# Sequence variants of a minibinder against a DUF370 protein

The target is a DUF370 domain-containing protein from Eubacteriales.

Target sequence: MYLHLGQDVIVHTDSILGIYDMDTATWSKHTRAFMSAMERSGNVVPLFEDLPKSCILCEEGGVPTLYLSQLSTATLLKRSGQTIPE

Starting minibinder: GVTINIAIPPRGDQAEAQRRLEAKAAGLPPGIRVRLEPANGNFISVTITADGDDDDAAATLLENADRIADVLALINPDFADFFRRVRRELRRR

The structures and the effects of all mutations are computed predictions, not measurements.

## Variant 1

Given arginine in place of Ile4, leucine in place of Asn5 and lysine in place of Arg85, the binder will likely bind worse. On its first strand, Arg4 trades packing against target Tyr20 for a salt bridge to Asp23 and contacts with Thr24 and Trp27. Leu5 loses the backbone pairing with target Asp21 and the hydrogen bond to Thr24, while Lys85, on the third helix, releases target Ser41. Disturbed strand pairing is a plausible cause. The starting design remains the parent.

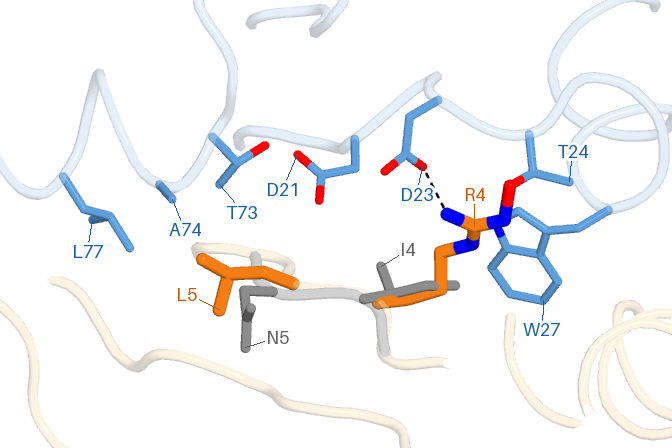
Leucine in place of Asn5 and arginine in place of Ile4 near target Asp21, Asp23 and Thr24, with the old binder laid onto the new pose (old side chains gray, new ones orange, target residues blue). Here and below, any dashes link polar atoms that lie close in one sampled model; the description keeps to bonds found in a majority of the models.

## Variant 2

Taken together, leucine in place of Val86 and glutamine in place of Arg93 appear neutral for predicted binding. Leu86, on the third helix, covers target Phe34, Ala37 and Met38 just as valine does. The terminal Gln93 removes a positive charge beside target Arg40 and touches Ala33, but binder Phe82 and Leu90 each lose some packing. Neither mutation is kept.

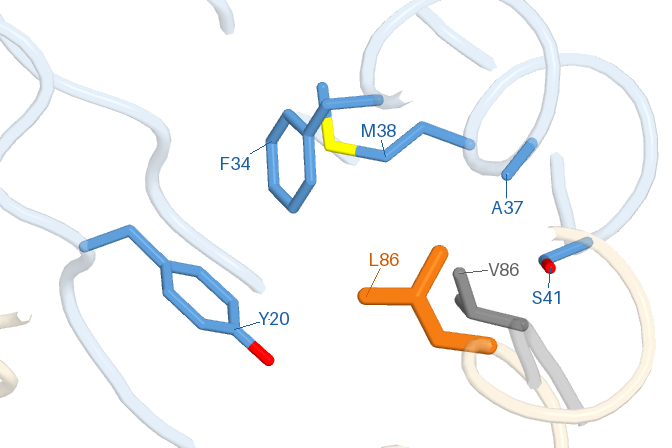
Leucine in place of Val86, with target Phe34, Ala37 and Met38.

## Variant 3

With aspartate in place of Phe83, modelled binding rises. The phenylalanine, on the third helix, has no stable target partner, whereas the carboxylate can accept a hydrogen bond from the hydroxyl of target Tyr20. Binder Phe82 also gains Tyr20 while losing target Leu66, and binder Arg11 and Asn40 reach target Asp14 and Leu77, so the benefit may come from a broader settling of the interface. This becomes the parent.

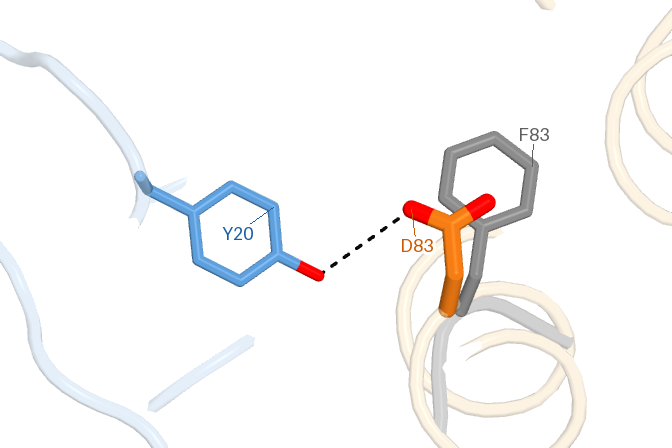
Aspartate in place of Phe83, with target Tyr20.

## Variant 4

If the binder is given glutamate in place of Asp54 and histidine in place of Leu90, it is expected to bind much as before. The longer Glu54 reaches from the second helix to target Lys29 and His30, hydrogen bonding to the lysine's backbone. His90 retains target Ala33 but gives up Phe34 and Ala37. Gain and loss may cancel, and the parent stays.

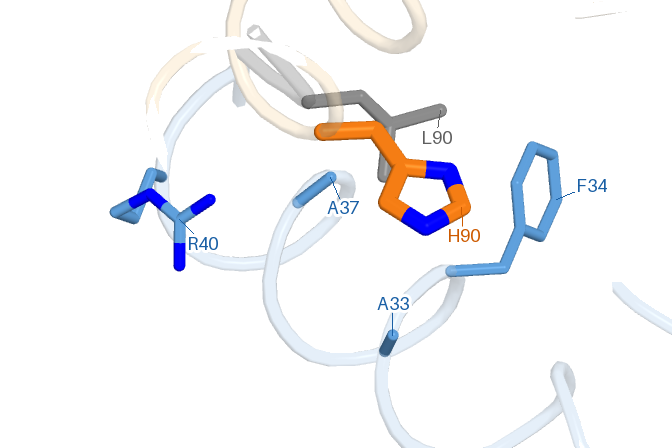
Histidine in place of Leu90, with target Ala33, Phe34 and Ala37.

## Variant 5

As a set, tyrosine in place of Phe79, methionine in place of Phe82 and arginine in place of Glu89 appear to strongly disfavor binding in the prediction. The binder shifts on the target: Tyr79 leaves target Leu17, Gly18 and Leu57, and Met82 leaves target Tyr20 and Ser41. Reversing the charge at binder position 89 removes the salt bridge to target Arg40. Any of these third-helix mutations could be responsible, and all are dropped.

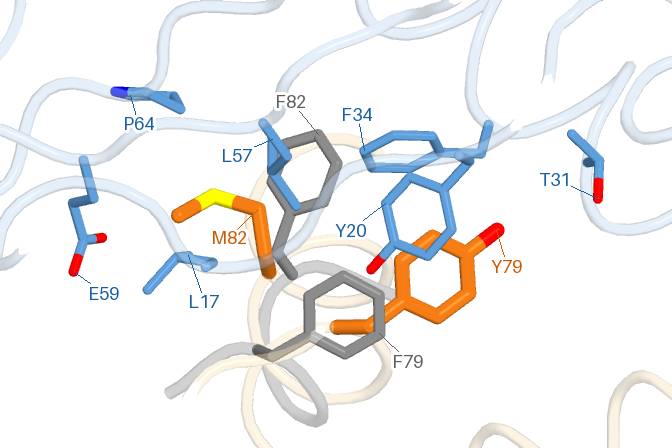
Methionine in place of Phe82 and tyrosine in place of Phe79, with target Tyr20, Phe34 and Leu57.

## Variant 6

With asparagine in place of Ala7, leucine in place of Arg11 and aspartate in place of Glu89, computed binding holds steady. Asn7 preserves the strand pairing with target Ile19 and adds a hydrogen bond to its backbone, and the shorter Asp89 still bridges to target Arg40. The hydrogen bonds from binder positions 11 and 83 to target Asp14 and Tyr20 disappear, suggesting that neither is indispensable. The parent is unchanged.

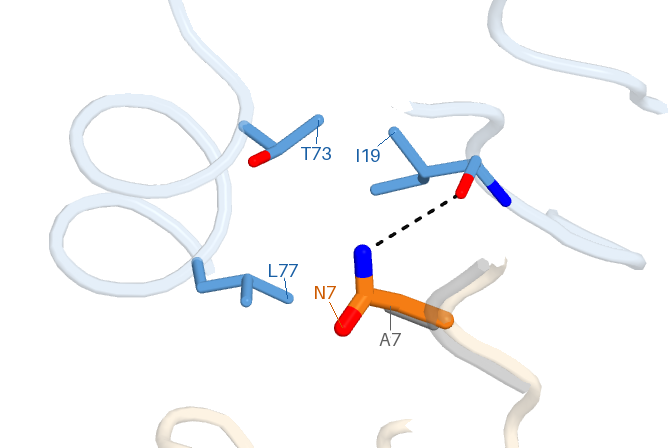
Asparagine in place of Ala7, with target Ile19, Thr73 and Leu77.

## Variant 7

A binder given threonine in place of Asp54 and methionine in place of Val86 is predicted to bind no differently. Thr54 only grazes the target, like the aspartate. Met86 keeps target Phe34, Ala37 and Met38 and extends to Tyr20. This patch seems to accept several hydrophobic side chains without rewarding extra size. Neither mutation goes forward.

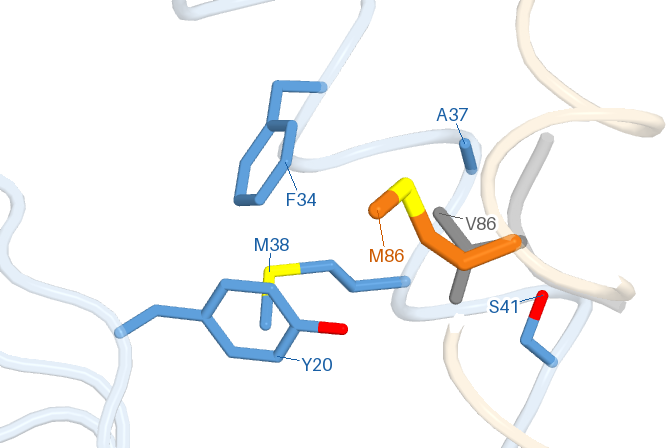
Methionine in place of Val86, with target Tyr20, Phe34, Ala37 and Met38.

## Variant 8

Taken on its own, threonine in place of Ala58 appears binding-neutral in the model. Either side chain rests against target His30 from the second helix. Nearby, binder Asp55 loses its hydrogen bond to that histidine at no evident cost. The parent keeps alanine.

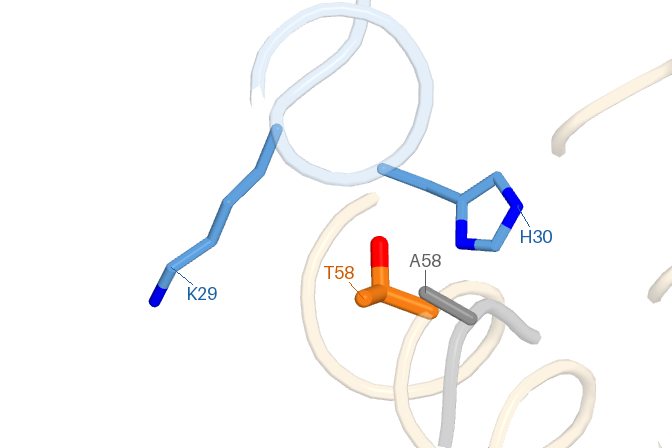
Threonine in place of Ala58, with target Lys29 and His30.

## Variant 9

With lysine in place of Pro9 and glutamine in place of Arg93, predicted binding rises. Proline, in the loop after the first strand, touches target Leu17 but has no backbone NH to donate. Lys9 keeps that contact, pairs backbone to backbone with Leu17 and hydrogen bonds to the backbone of target Thr13. Gln93 lies against target Arg40, where this parent's arginine has no lasting contact. Because Gln93 was also part of the neutral variant 2, Lys9 seems the likelier contributor. Both are carried forward.

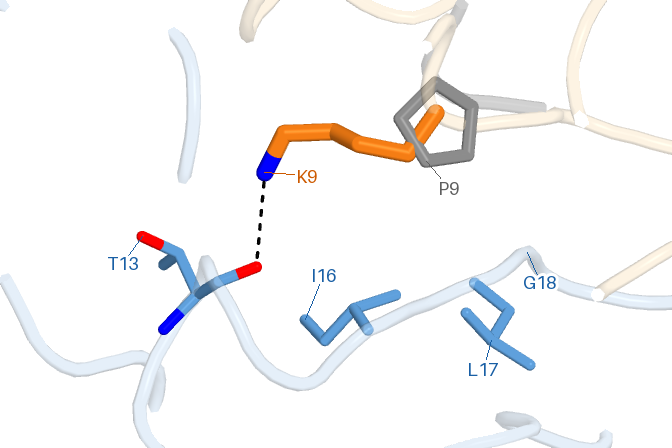
Lysine in place of Pro9, with target Thr13 and Leu17.

## Variant 10

Given tyrosine in place of Phe43 and methionine in place of Leu90, the binder is expected to bind about as well. On the third strand, Tyr43 covers target Ile16, Ile19 and Leu77 as before, with no new hydrogen bond from its hydroxyl. Met90 holds target Ala33 and Phe34 but loses Ala37. Both exchanges largely preserve the nonpolar surface, and neither is kept.

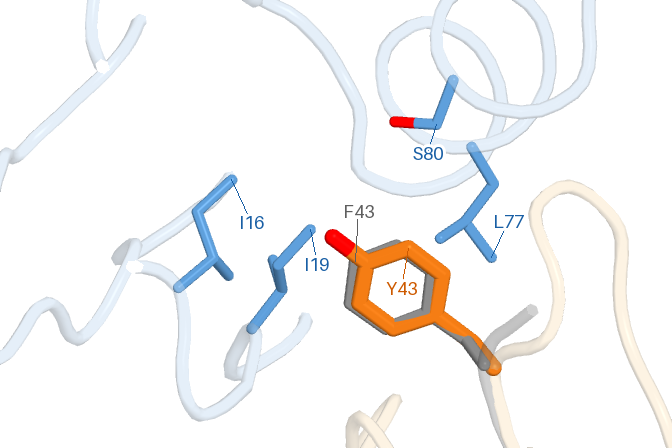
Tyrosine in place of Phe43, with target Ile16, Ile19 and Leu77.

## Variant 11

Together, glutamine in place of Thr3, arginine in place of Asp81 and glutamine in place of Arg87 appear to favor binding in the model. Arg81 forms a salt bridge from the third helix to target Glu59, which aspartate cannot do. It may also offset the repulsion between that glutamate and binder Asp78. Gln3 has no consistent partner and Gln87 only brushes target Phe34, so the bridge is the most visible explanation, though it is not isolated. All three enter the parent.

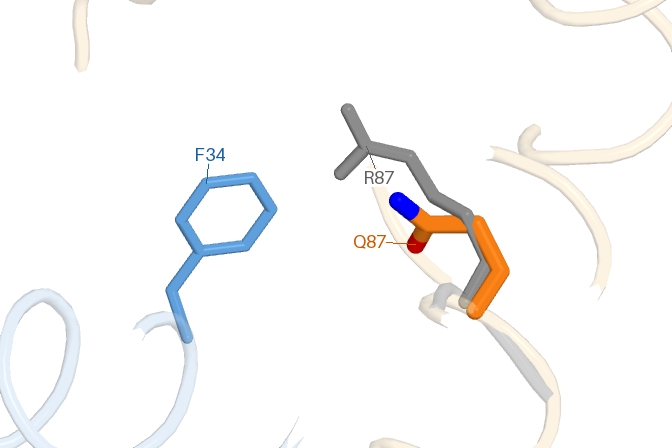
Glutamine in place of Arg87, with target Phe34.

## Variant 12

With tryptophan in place of Ala7, histidine in place of Ala58 and isoleucine in place of Gln93, modelled binding drops. All three positions retain their contacts, and Trp7 adds target Thr73. Elsewhere, binder Lys9 and Asn40 lose packing against target Leu17 and Leu77, and binder Asp83 loses its bond to target Tyr20. The bulky indole may crowd the paired strands, but the contacts do not settle the cause. The parent stays.

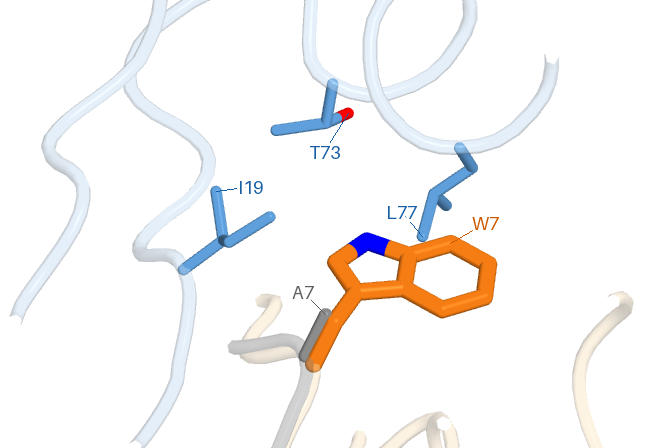
Tryptophan in place of Ala7, with target Ile19, Thr73 and Leu77.

## Variant 13

If the binder is given tyrosine in place of Asp78, it is predicted to bind far worse. Locally the change looks attractive, since it removes a negative charge near target Glu59, keeps Leu17 and adds Leu57. However, the salt bridge from binder Arg81 to Glu59 disappears, as do the contacts of binder Asn40 and Asp55 with target Leu77 and His30. Asp78 may help position Arg81, one helical turn away, or the ring may simply be too large. Aspartate is retained.

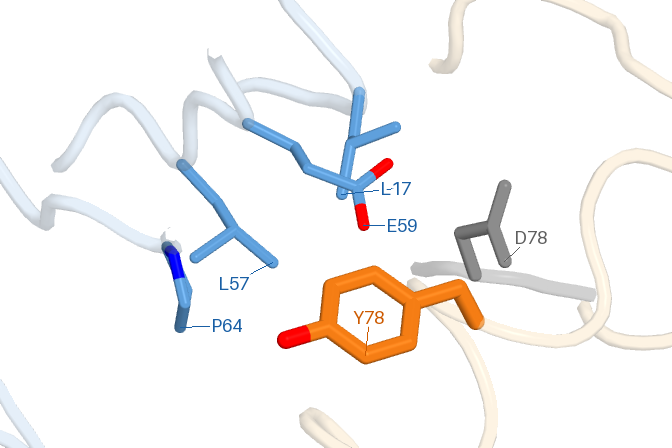
Tyrosine in place of Asp78, with target Leu17, Leu57 and Glu59.

## Variant 14

As a pair, asparagine in place of Arg81 and valine in place of Asp83 appear to weaken predicted binding. Asn81, short and uncharged, loses the bridge to target Glu59, and Val83 has no polar group to offer target Tyr20. This fits the gains in variants 3 and 11, although the two losses cannot be separated. Both mutations are dropped.

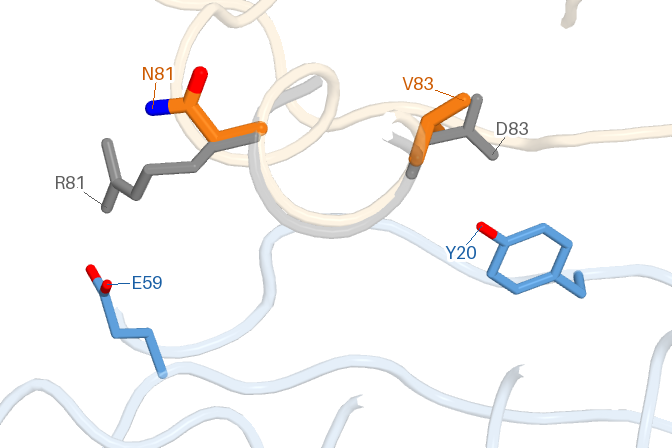
Valine in place of Asp83 and asparagine in place of Arg81, with target Tyr20 and Glu59.

## Variant 15

With alanine in place of Leu21 and tryptophan in place of Phe82, computed binding rises. Phe82 sits among target Tyr20, Ser41, Leu57 and Pro64, and the larger indole also reaches Met38, Gly42 and Leu66. Trp82 hydrogen bonds to Tyr20 as well, while binder Asp83 and Arg11 lose their bonds to the target. Binder position 21, on the first helix, has no steady target contact either way, so a better-filled pocket is the probable explanation. Both mutations are kept.

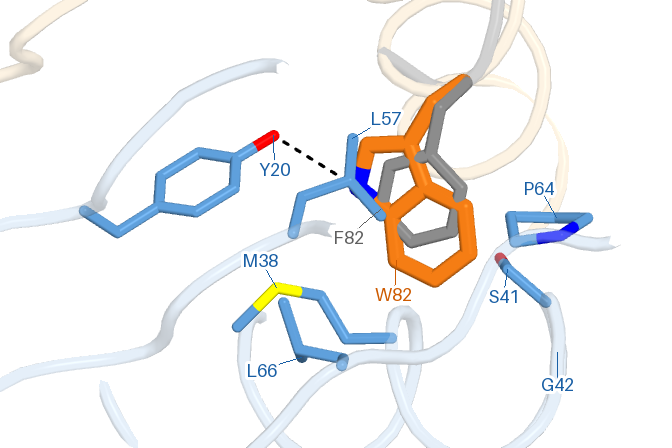
Tryptophan in place of Phe82, with target Tyr20, Met38, Leu57, Pro64 and Leu66.

## Variant 16

Given isoleucine in place of Asn40 and threonine in place of Asp54, the binder is expected to bind no differently. Ile40, on the second strand, keeps target Leu77 and adds Lys78, and Thr54 settles against target His30. The extra packing seems to count for little, and the parent stands.

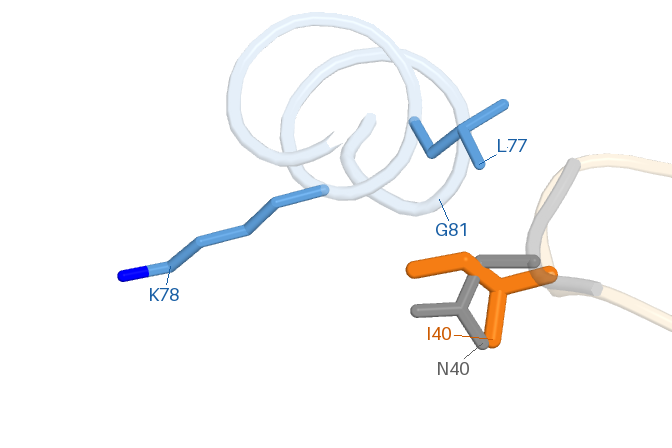
Isoleucine in place of Asn40, with target Leu77 and Lys78.

## Variant 17

Taken together, histidine in place of Asn5 and tyrosine in place of Asp55 appear to disfavor binding in the model. His5 stays paired with target Asp21 and gains a hydrogen bond to it, but loses Thr24. Tyr55 forfeits both the salt bridge to target Lys29 and the hydrogen bond to His30. The bond to target Tyr20 also passes from binder Trp82 back to Asp83. Since the His30 bond was dispensable in variant 8, the other losses may matter more. Neither mutation is kept.

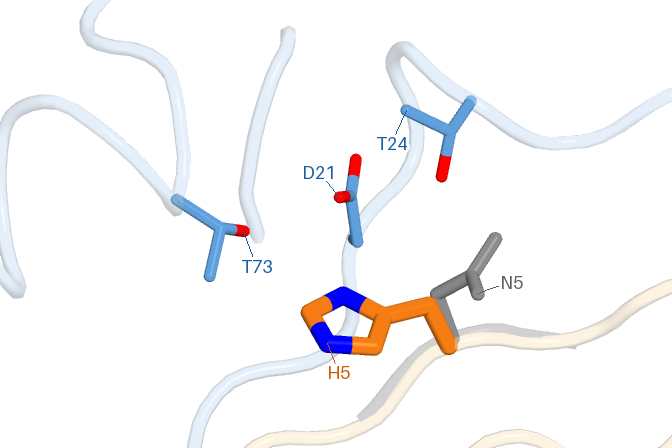
Histidine in place of Asn5, with target Asp21, Thr24 and Thr73.

## The final design

Variant 15 is the best overall and is predicted to bind far better than the start. It carries Gln3, Lys9, Ala21, Arg81, Trp82, Asp83, Gln87 and Gln93.

Final sequence: GVQINIAIKPRGDQAEAQRRAEAKAAGLPPGIRVRLEPANGNFISVTITADGDDDDAAATLLENADRIADVLALINPDFARWDRRVQRELRRQ

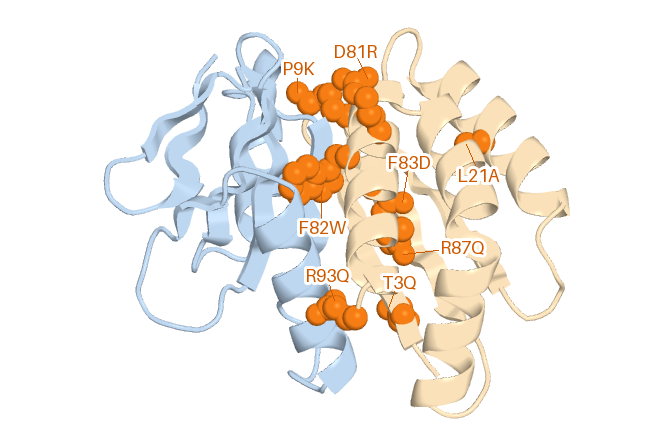
The final complex, with the target pale blue, the binder pale orange and side chains that differ from the start as orange spheres.

## What this target wants

The predictions favor a binder whose backbone pairs with target Asp21, Ile19 and Leu17 through positions 5, 7 and 9. That means asparagine at 5, a small residue at 7 and, apparently, a free backbone NH at 9, as lysine provides. An aromatic ring at binder position 43 covers target Ile16, Ile19 and Leu77.

Along the binder's third helix, they favor a nonpolar face, with phenylalanine at 79, tryptophan at 82 in the pocket beside target Tyr20, and valine, leucine or methionine at 86. Aspartate is preferred to phenylalanine at 83, while position 90 is more tolerant. Complementary charges line the edges: binder Arg81 meets target Glu59, an acid at 89 meets target Arg40, and binder Asp55 meets target Lys29.

The clearest thing to avoid is tyrosine at binder position 78. Combined mutations also argue against a bulky residue at 7, replacing Asn5, removing those salt bridges or remodelling positions 79, 82 and 89 at once.